# Nanobody mutations at the surface of a Cellulomonas haloacid dehalogenase

The target is a haloacid dehalogenase from Cellulomonas. Its site comprises a helix, the loop that follows it and neighboring strands. All structures and binding outcomes described here come from computation rather than experiment.

Target sequence: MPEQRGGVLATDLDGTVVDVNTFPYFVRFLTRRLVAERRPAALGALVAAGVLRKLHVLPHHAFKRLVCDLGAGVPADQVADWARTMLAEHGHPEVVAMVREWEGRTILTTAAPQVYADHLAAALDIPEVHASYVRQRTLVNNEGPQKTVRLRAAGLDRVDVFLTDDTVIDLPMAELADVVYEVRHGGRIREFEVRPGSGAGPA

Starting nanobody: EVQLVESGGGLVQPGGSLRLSCVGSGRGFAFYDVGWYRQAPGQEPEFLARITIGGSTNYADSVKGRFTISRDLAKSTVYLQMDYLKPEDTAVYYCNANSRFTGKEAWGQGTQVTVSS

Structure prediction before any mutation:
Amino acid sequence: MPEQRGGVLATDLDGTVVDVNTFPYFVRFLTRRLVAERRPAALGALVAAGVLRKLHVLPHHAFKRLVCDLGAGVPADQVADWARTMLAEHGHPEVVAMVREWEGRTILTTAAPQVYADHLAAALDIPEVHASYVRQRTLVNNEGPQKTVRLRAAGLDRVDVFLTDDTVIDLPMAELADVVYEVRHGGRIREFEVRPGSGAGPA
Amino acid sequence: EVQLVESGGGLVQPGGSLRLSCVGSGRGFAFYDVGWYRQAPGQEPEFLARITIGGSTNYADSVKGRFTISRDLAKSTVYLQMDYLKPEDTAVYYCNANSRFTGKEAWGQGTQVTVSS
């Protein structure tokens, strides 16, 4: 295949492509949908779970699982509309442009639930999504080292470029990248050195 | 393929300032390291400055302290601010973009800078 030019770019979502944590925004979206669709039992379950999570009675992974389950019931076009709004209101323009301009394989790798991450990726023209999902009633949380497990399951043991706003949590992915760009406040981008002295001086 | 267009050249008096612009177009320009070079007639091309996408900069000793390279990713533009210009800065200035990921390279057509009384 002569057209497989360029390499692999992986990017985080929250704080990287968008300037917010998308999960609370999606919970608000679900709440509005459940009110509009007059589904009081599902709304009650979501509210109760949110309260129990804030009281540290319900683990965050259990709350995220419920959100994944409820999100799967929302029509895809409504989630897609919400995703476009999230990018319009909260996207980092320079980061979005960088991701869209990459000529090679592009991967969105995020702890965000796949039920909505797929739609954000589609709006970004990213065909490959590594996200959190529910399998056999268990949350598979794509965070920290789990991002590298998922990368290897996709047949990759490294990437050319990795974009992240959190070089501590995402250090395992950063260690597999040739170049790491740290996304800072306002969407400003800096090259991040994974190891001190590894890039000592220009060649 | 990436294309580069320089602008901002012209005639300036010694001690004056100019700002050159290099506008990149085409897919993937955001992933190119961008540099400035100059060439006076009958001389070899001279490296001046380079900026990476992450903002790391590198300067030739001949222009350090007088020239400043900067990048605006949203505008796909790299600037060369040239201060305290001297007659020996007279040359055609070229923008160069090079991708460390694909090996592709592009050059602009050049913009003339003339420093004269």

Numbering is sequential along each chain, not by an antibody scheme. Mutations always refer to the binder, and each candidate is made from and compared with the current lead, the best design so far.

## The helix and adjoining loop

The first candidate carries Ala30Ile in CDR1, where alanine only grazes target Met98 and Glu101. The mutation is predicted to strengthen binding and is kept. Isoleucine packs against both residues and target Ala97, although binder Phe101 loses contact with target Asp160. The larger branched side chain probably covers helix surface that a methyl group leaves exposed.

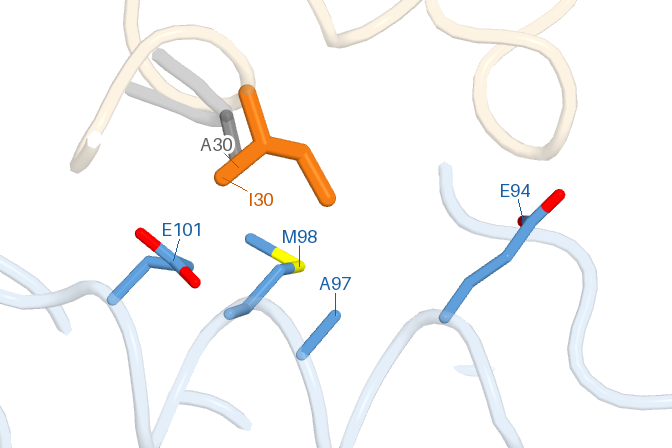
Ala30Ile beside target Glu94, Ala97, Met98 and Glu101, with the old side chain gray, the new one orange and target residues blue. Throughout, dashed lines are the polar contacts of just the one model drawn; a bond that most other predictions lack is treated as absent in the text.

Thr102Phe and Lys104Arg come together in CDR3, where the threonine has no steady contact and the lysine scarcely reaches target Glu103. The pair is predicted to be advantageous and joins the current lead. Phenylalanine packs on target Trp102 and Glu103, and arginine forms a salt bridge with Glu103, which binder Arg27 stops touching. Aromatic packing and charge pairing may both contribute.

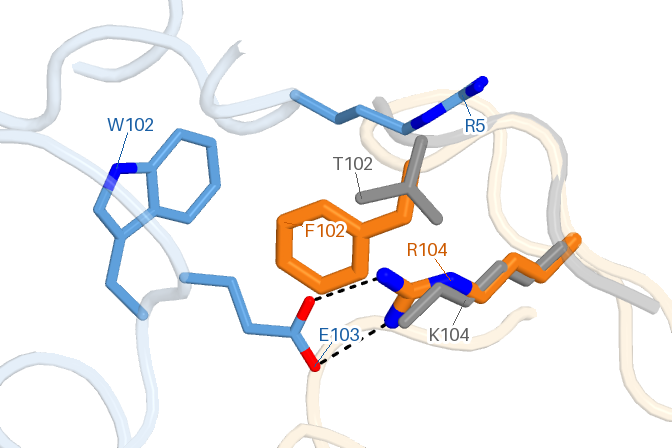
Thr102Phe and Lys104Arg near target Arg5, Trp102 and Glu103.

## CDR2 and the strands

Gly54Ala adds a methyl group where the binder brushes target Tyr181, Ile189, Arg190 and Glu191. Predicted binding is essentially unchanged, so the current lead stays. Alanine packs on Tyr181 and Arg190, and binder Ile53 reaches Ile189, but these extra contacts bring no evident benefit.

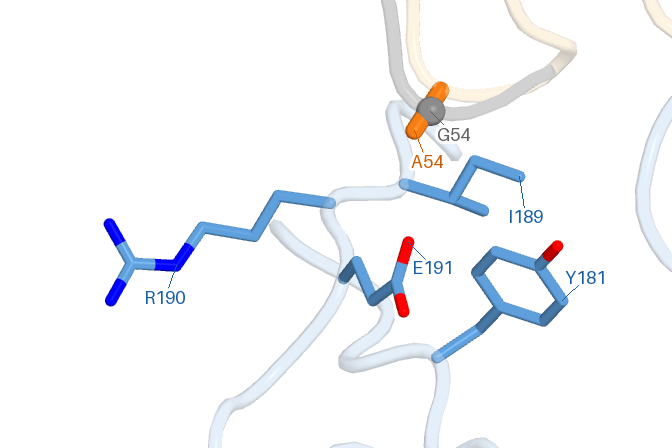
Gly54Ala facing target Tyr181, Ile189, Arg190 and Glu191.

## The hydrophobic center and its charged rim

Phe29His, Phe101Tyr and Arg104Tyr replace, respectively, a marginal contact with target Glu101, a ring packed on target Trp102, Val161 and Val179, and the salt bridge to target Glu103. The combination is predicted to weaken binding greatly. No reliable pose emerges, so new contacts cannot be assigned. A hydroxyl among the valines or the lost charge could be responsible.

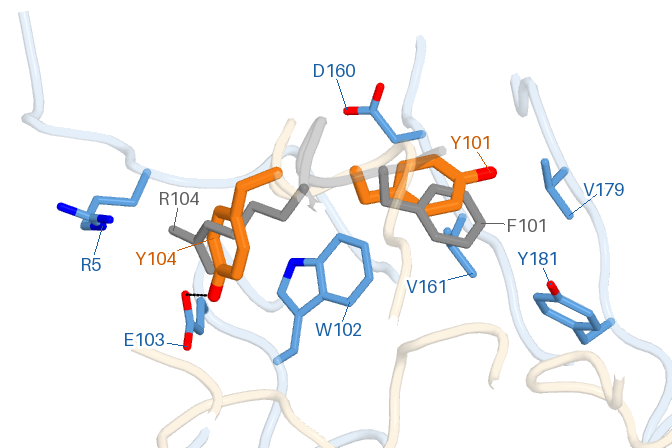
Phe101Tyr and Arg104Tyr with target Trp102, Glu103, Val161 and Val179.

Phe101Met and Phe102Arg remove both CDR3 rings that lie against target Trp102. The predicted damage is severe, and the binder cannot be placed with confidence. Flexible side chains, one of them charged, may substitute poorly for flat hydrophobic faces.

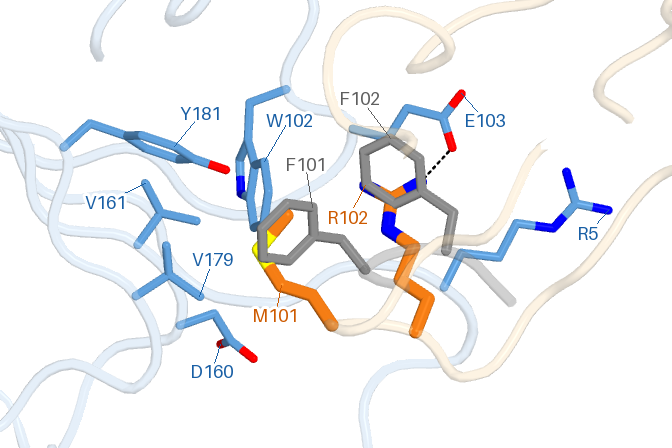
Phe101Met and Phe102Arg with target Trp102, Glu103, Val161 and Val179.

Arg27Glu reverses the charge of a CDR1 residue that hydrogen-bonds to the backbone of target Arg100 and packs on target Glu101. This mutation alone is predicted to weaken binding sharply, leaving no dependable pose. Glutamate cannot donate a side-chain hydrogen bond as arginine does, and is probably repelled by target Glu101 and Glu103.

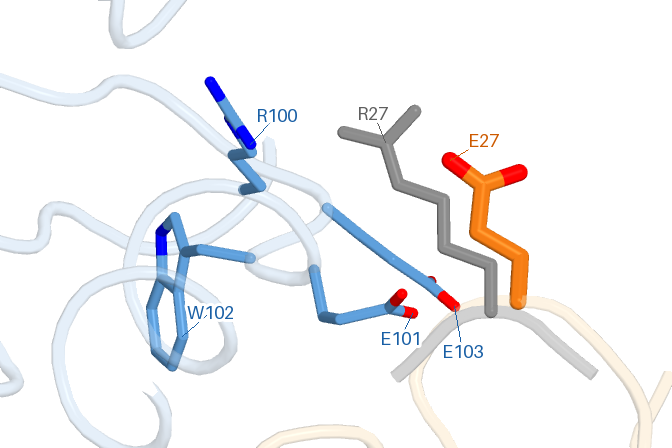
Arg27Glu near target Arg100, Glu101, Trp102 and Glu103.

The next candidate combines Phe31Lys, Ile53Met and Phe101Val. Binder Phe31 rests on target Leu9, Met98 and Trp102, binder Ile53 on Met98 and Tyr181, and binder Phe101 on Trp102 and the two valines. The set is predicted to be highly damaging and yields no convincing complex. Burying a lysine and shrinking position 101 are both plausible costs.

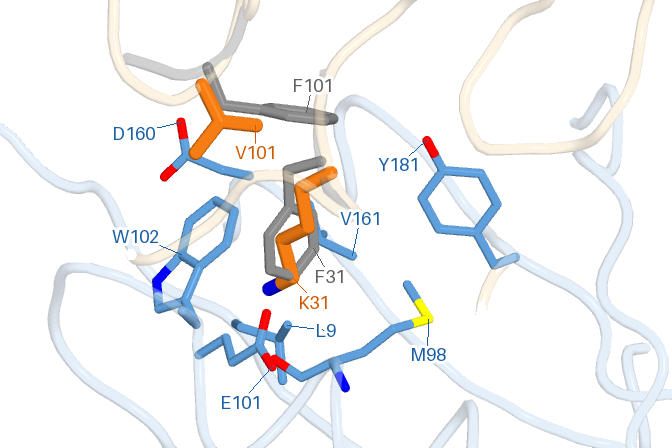
Phe31Lys and Phe101Val, laid onto the earlier design's pose, with target Leu9, Met98, Trp102 and Val161.

Phe31Leu, Gly103Lys and Arg104Lys alter the ring against target Met98, a glycine without steady contacts, and the partner of target Glu103. Predicted binding is far weaker, with no trustworthy pose. Leucine remains hydrophobic and the starting design already has Lys104, so one suspect is the loss of glycine, which may let CDR3 bend.

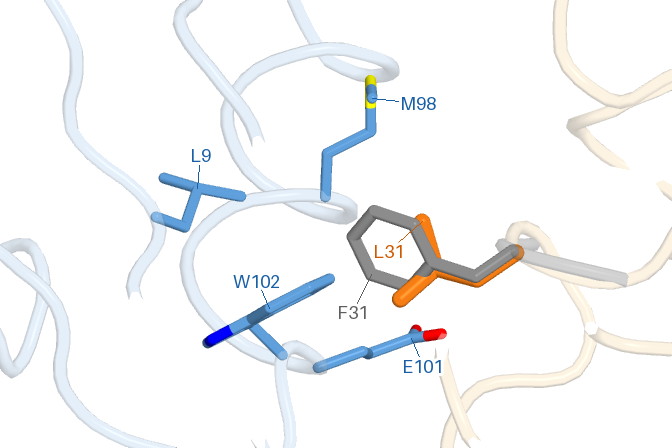
Phe31Leu, laid onto the earlier design's pose, with target Leu9, Met98, Glu101 and Trp102.

Arg27Glu returns alongside Phe31Thr and Arg104Asn, changing both arginines near the target's Glu101 and Glu103 and the ring on its Met98. A large loss of binding is predicted, and placement is again uncertain. Because Arg27Glu has that effect alone, little can be learned about the other two mutations.

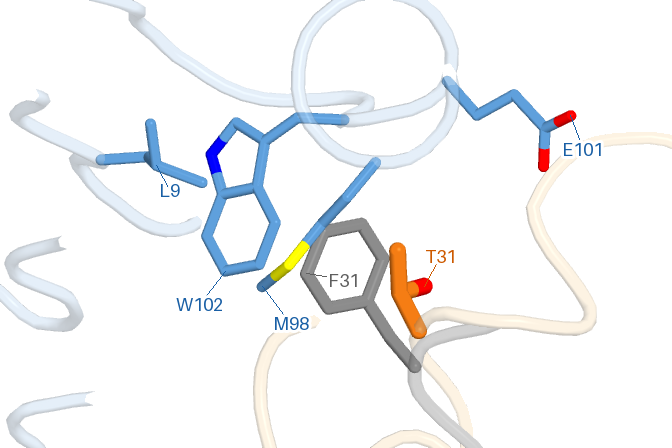
Phe31Thr with target Leu9, Met98, Glu101 and Trp102.

Arg100Val, Phe101Trp and Arg104Lys affect the salt bridges to target Glu191 and Glu103 and the ring beside target Val161 and Val179. Together they are predicted to weaken binding drastically, and no pose is well defined. Valine cannot pair with a glutamate, and tryptophan may be too bulky.

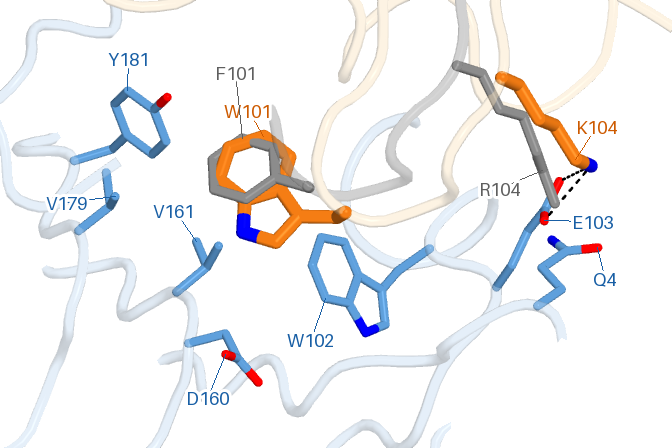
Phe101Trp and Arg104Lys with target Trp102, Glu103, Val161 and Val179.

Ile53Trp enlarges the residue on target Met98 and Tyr181, while Phe101Ile replaces the ring against target Trp102. The pair is predicted to be very damaging, without a credible pose. Both replacements are hydrophobic, which suggests that shape matters as well.

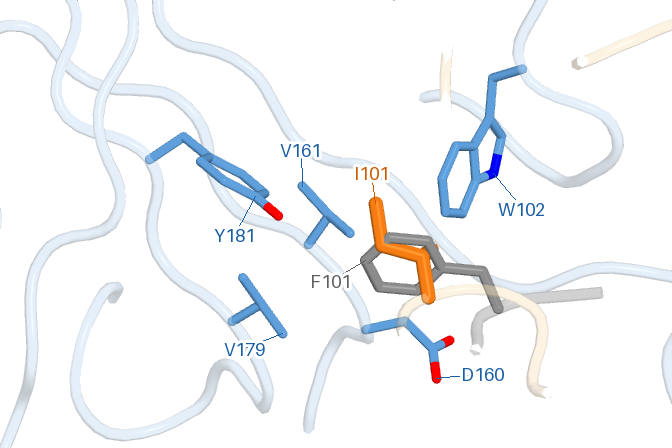
Phe101Ile with target Trp102, Asp160, Val161, Val179 and Tyr181.

## Around target Met98 and Trp102

Phe31Leu and Gly54Ala reappear, now with Ser99Asn. Binder Phe31 packs on target Leu9, Met98 and Trp102, Gly54 skims the strands, and Ser99 has no steady partner. This candidate is predicted to strengthen binding and becomes the current lead. Leucine keeps Met98 and Trp102 but gives up Leu9, alanine packs on target Tyr181, Ile189 and Arg190, and asparagine just reaches target Glu103. Binder Phe102 and Arg104 gain packing on target Gly7 and Glu103, respectively, while binder Ile53 leaves Met98. The interface may settle differently around the smaller leucine, but no single mutation can be credited.

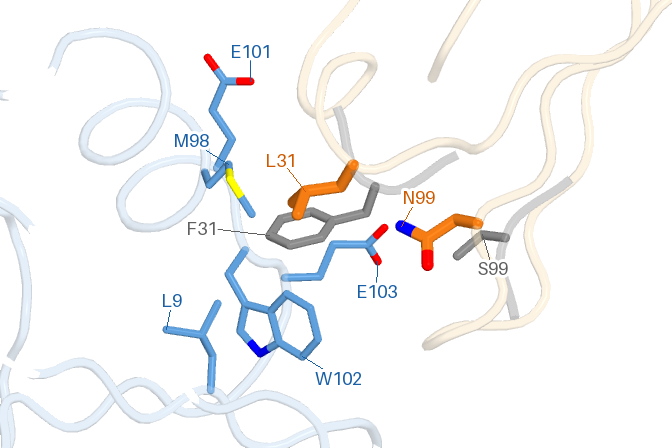
Phe31Leu and Ser99Asn with target Leu9, Met98, Trp102 and Glu103.

Tyr32Ser and Gly55Ser change two residues with no steady target contact. They are predicted to be tolerated without any gain and are not kept. Neither serine engages the target, which probably explains the indifference. Elsewhere, binder Ile30 and Leu31 pick up target Glu101, and binder Phe101 loses target Val179.

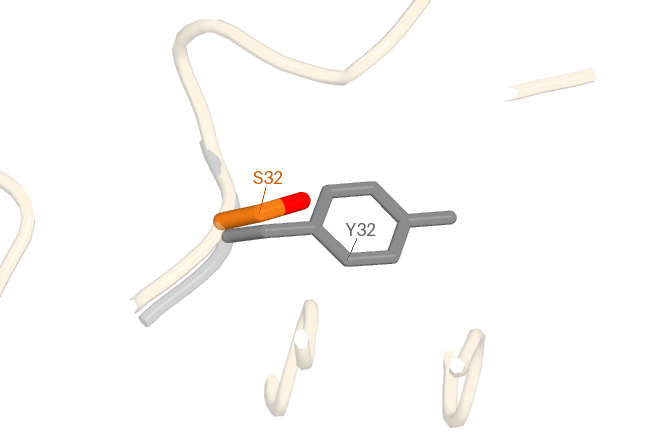
Tyr32Ser, with no target residue close enough to be drawn.

Leu31Phe and Phe102Thr restore two starting residues, replacing the leucine on target Met98 and Trp102 and the ring on target Gly7, Trp102 and Glu103. The reversion is predicted to weaken binding. Phe31 regains target Leu9, but threonine makes only glancing contact with Glu103, and binder Arg104 loses its packing there. Lost aromatic packing is a likely cause, though position 31 may contribute.

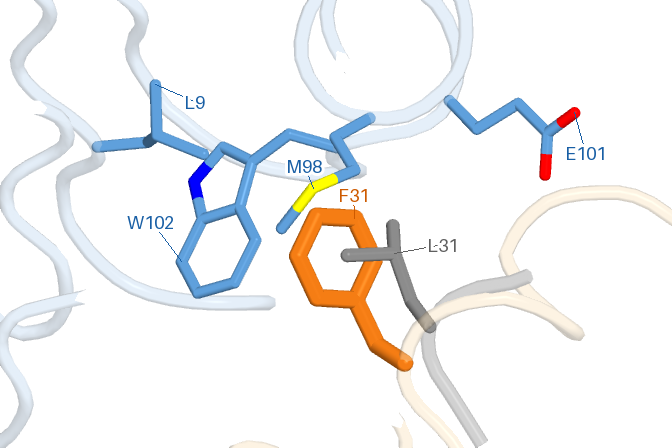
Leu31Phe with target Leu9, Met98, Glu101 and Trp102.

## Around target Tyr181 and the flanking glutamates

Arg100Tyr and Arg104Gln replace the arginines paired with target Glu191 and Glu103, the former also hydrogen-bonded to target Tyr181. Binding is predicted to weaken substantially. Tyrosine packs on target Pro202 instead, and glutamine hydrogen-bonds to Glu103. These neutral contacts apparently cannot replace two salt bridges.

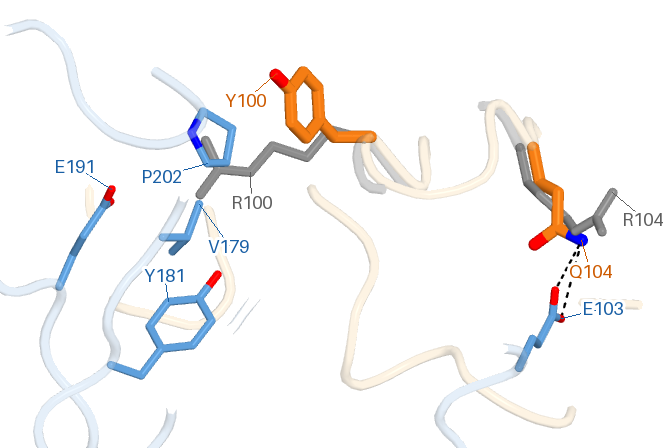
Arg100Tyr and Arg104Gln with target Glu103, Tyr181, Glu191 and Pro202.

Ala54Tyr and Phe102Leu change the methyl against target Tyr181, Ile189 and Arg190 and the ring on target Gly7, Trp102 and Glu103. The pair is predicted to be severely damaging, and no clear pose remains. Since even threonine at binder position 102 allows a pose, crowding by tyrosine is the likelier explanation.

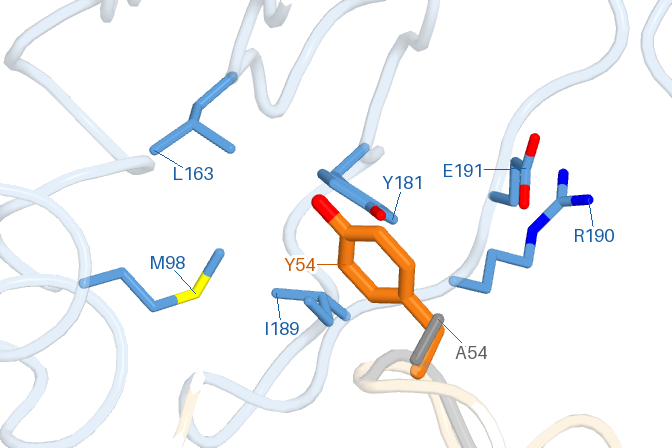
Ala54Tyr, laid onto the earlier design's pose, with target Tyr181, Ile189, Arg190 and Glu191.

## The interface as a whole

The best design carries Ala30Ile, Phe31Leu, Gly54Ala, Ser99Asn, Thr102Phe and Lys104Arg. It is predicted to bind far better than the starting nanobody, with moderate confidence in the modelled interface.

Its sequence: EVQLVESGGGLVQPGGSLRLSCVGSGRGFILYDVGWYRQAPGQEPEFLARITIAGSTNYADSVKGRFTISRDLAKSTVYLQMDYLKPEDTAVYYCNANNRFFGREAWGQGTQVTVSS

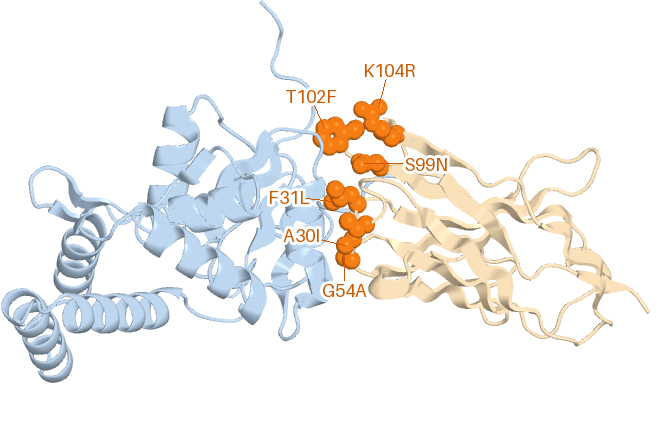
The whole final complex, with the target pale blue, the binder pale orange and side chains that differ from the start as orange spheres.

The predictions favor a closely fitted hydrophobic center. Binder Ile30 and Leu31 cover the helix around target Met98, and phenylalanines at binder positions 101 and 102 lie against target Trp102, with Phe101 also reaching target Val161, Val179 and Tyr181. Every candidate that replaces Phe101 fares poorly, although none changes it alone. Against target Tyr181, the predictions favor Ile53 and a small residue at binder position 54.

At the rim they favor positive charge, with binder Arg27 near target Glu101, binder Arg100 paired with target Glu191, and binder Arg104 with target Glu103. The clearest thing to avoid is an acidic residue at binder position 27. Less certainly, because the mutations come in groups, the predictions disfavor neutralizing both CDR3 arginines, placing polar or charged residues at binder position 31, adding bulk at 53 or 54, and replacing Gly103.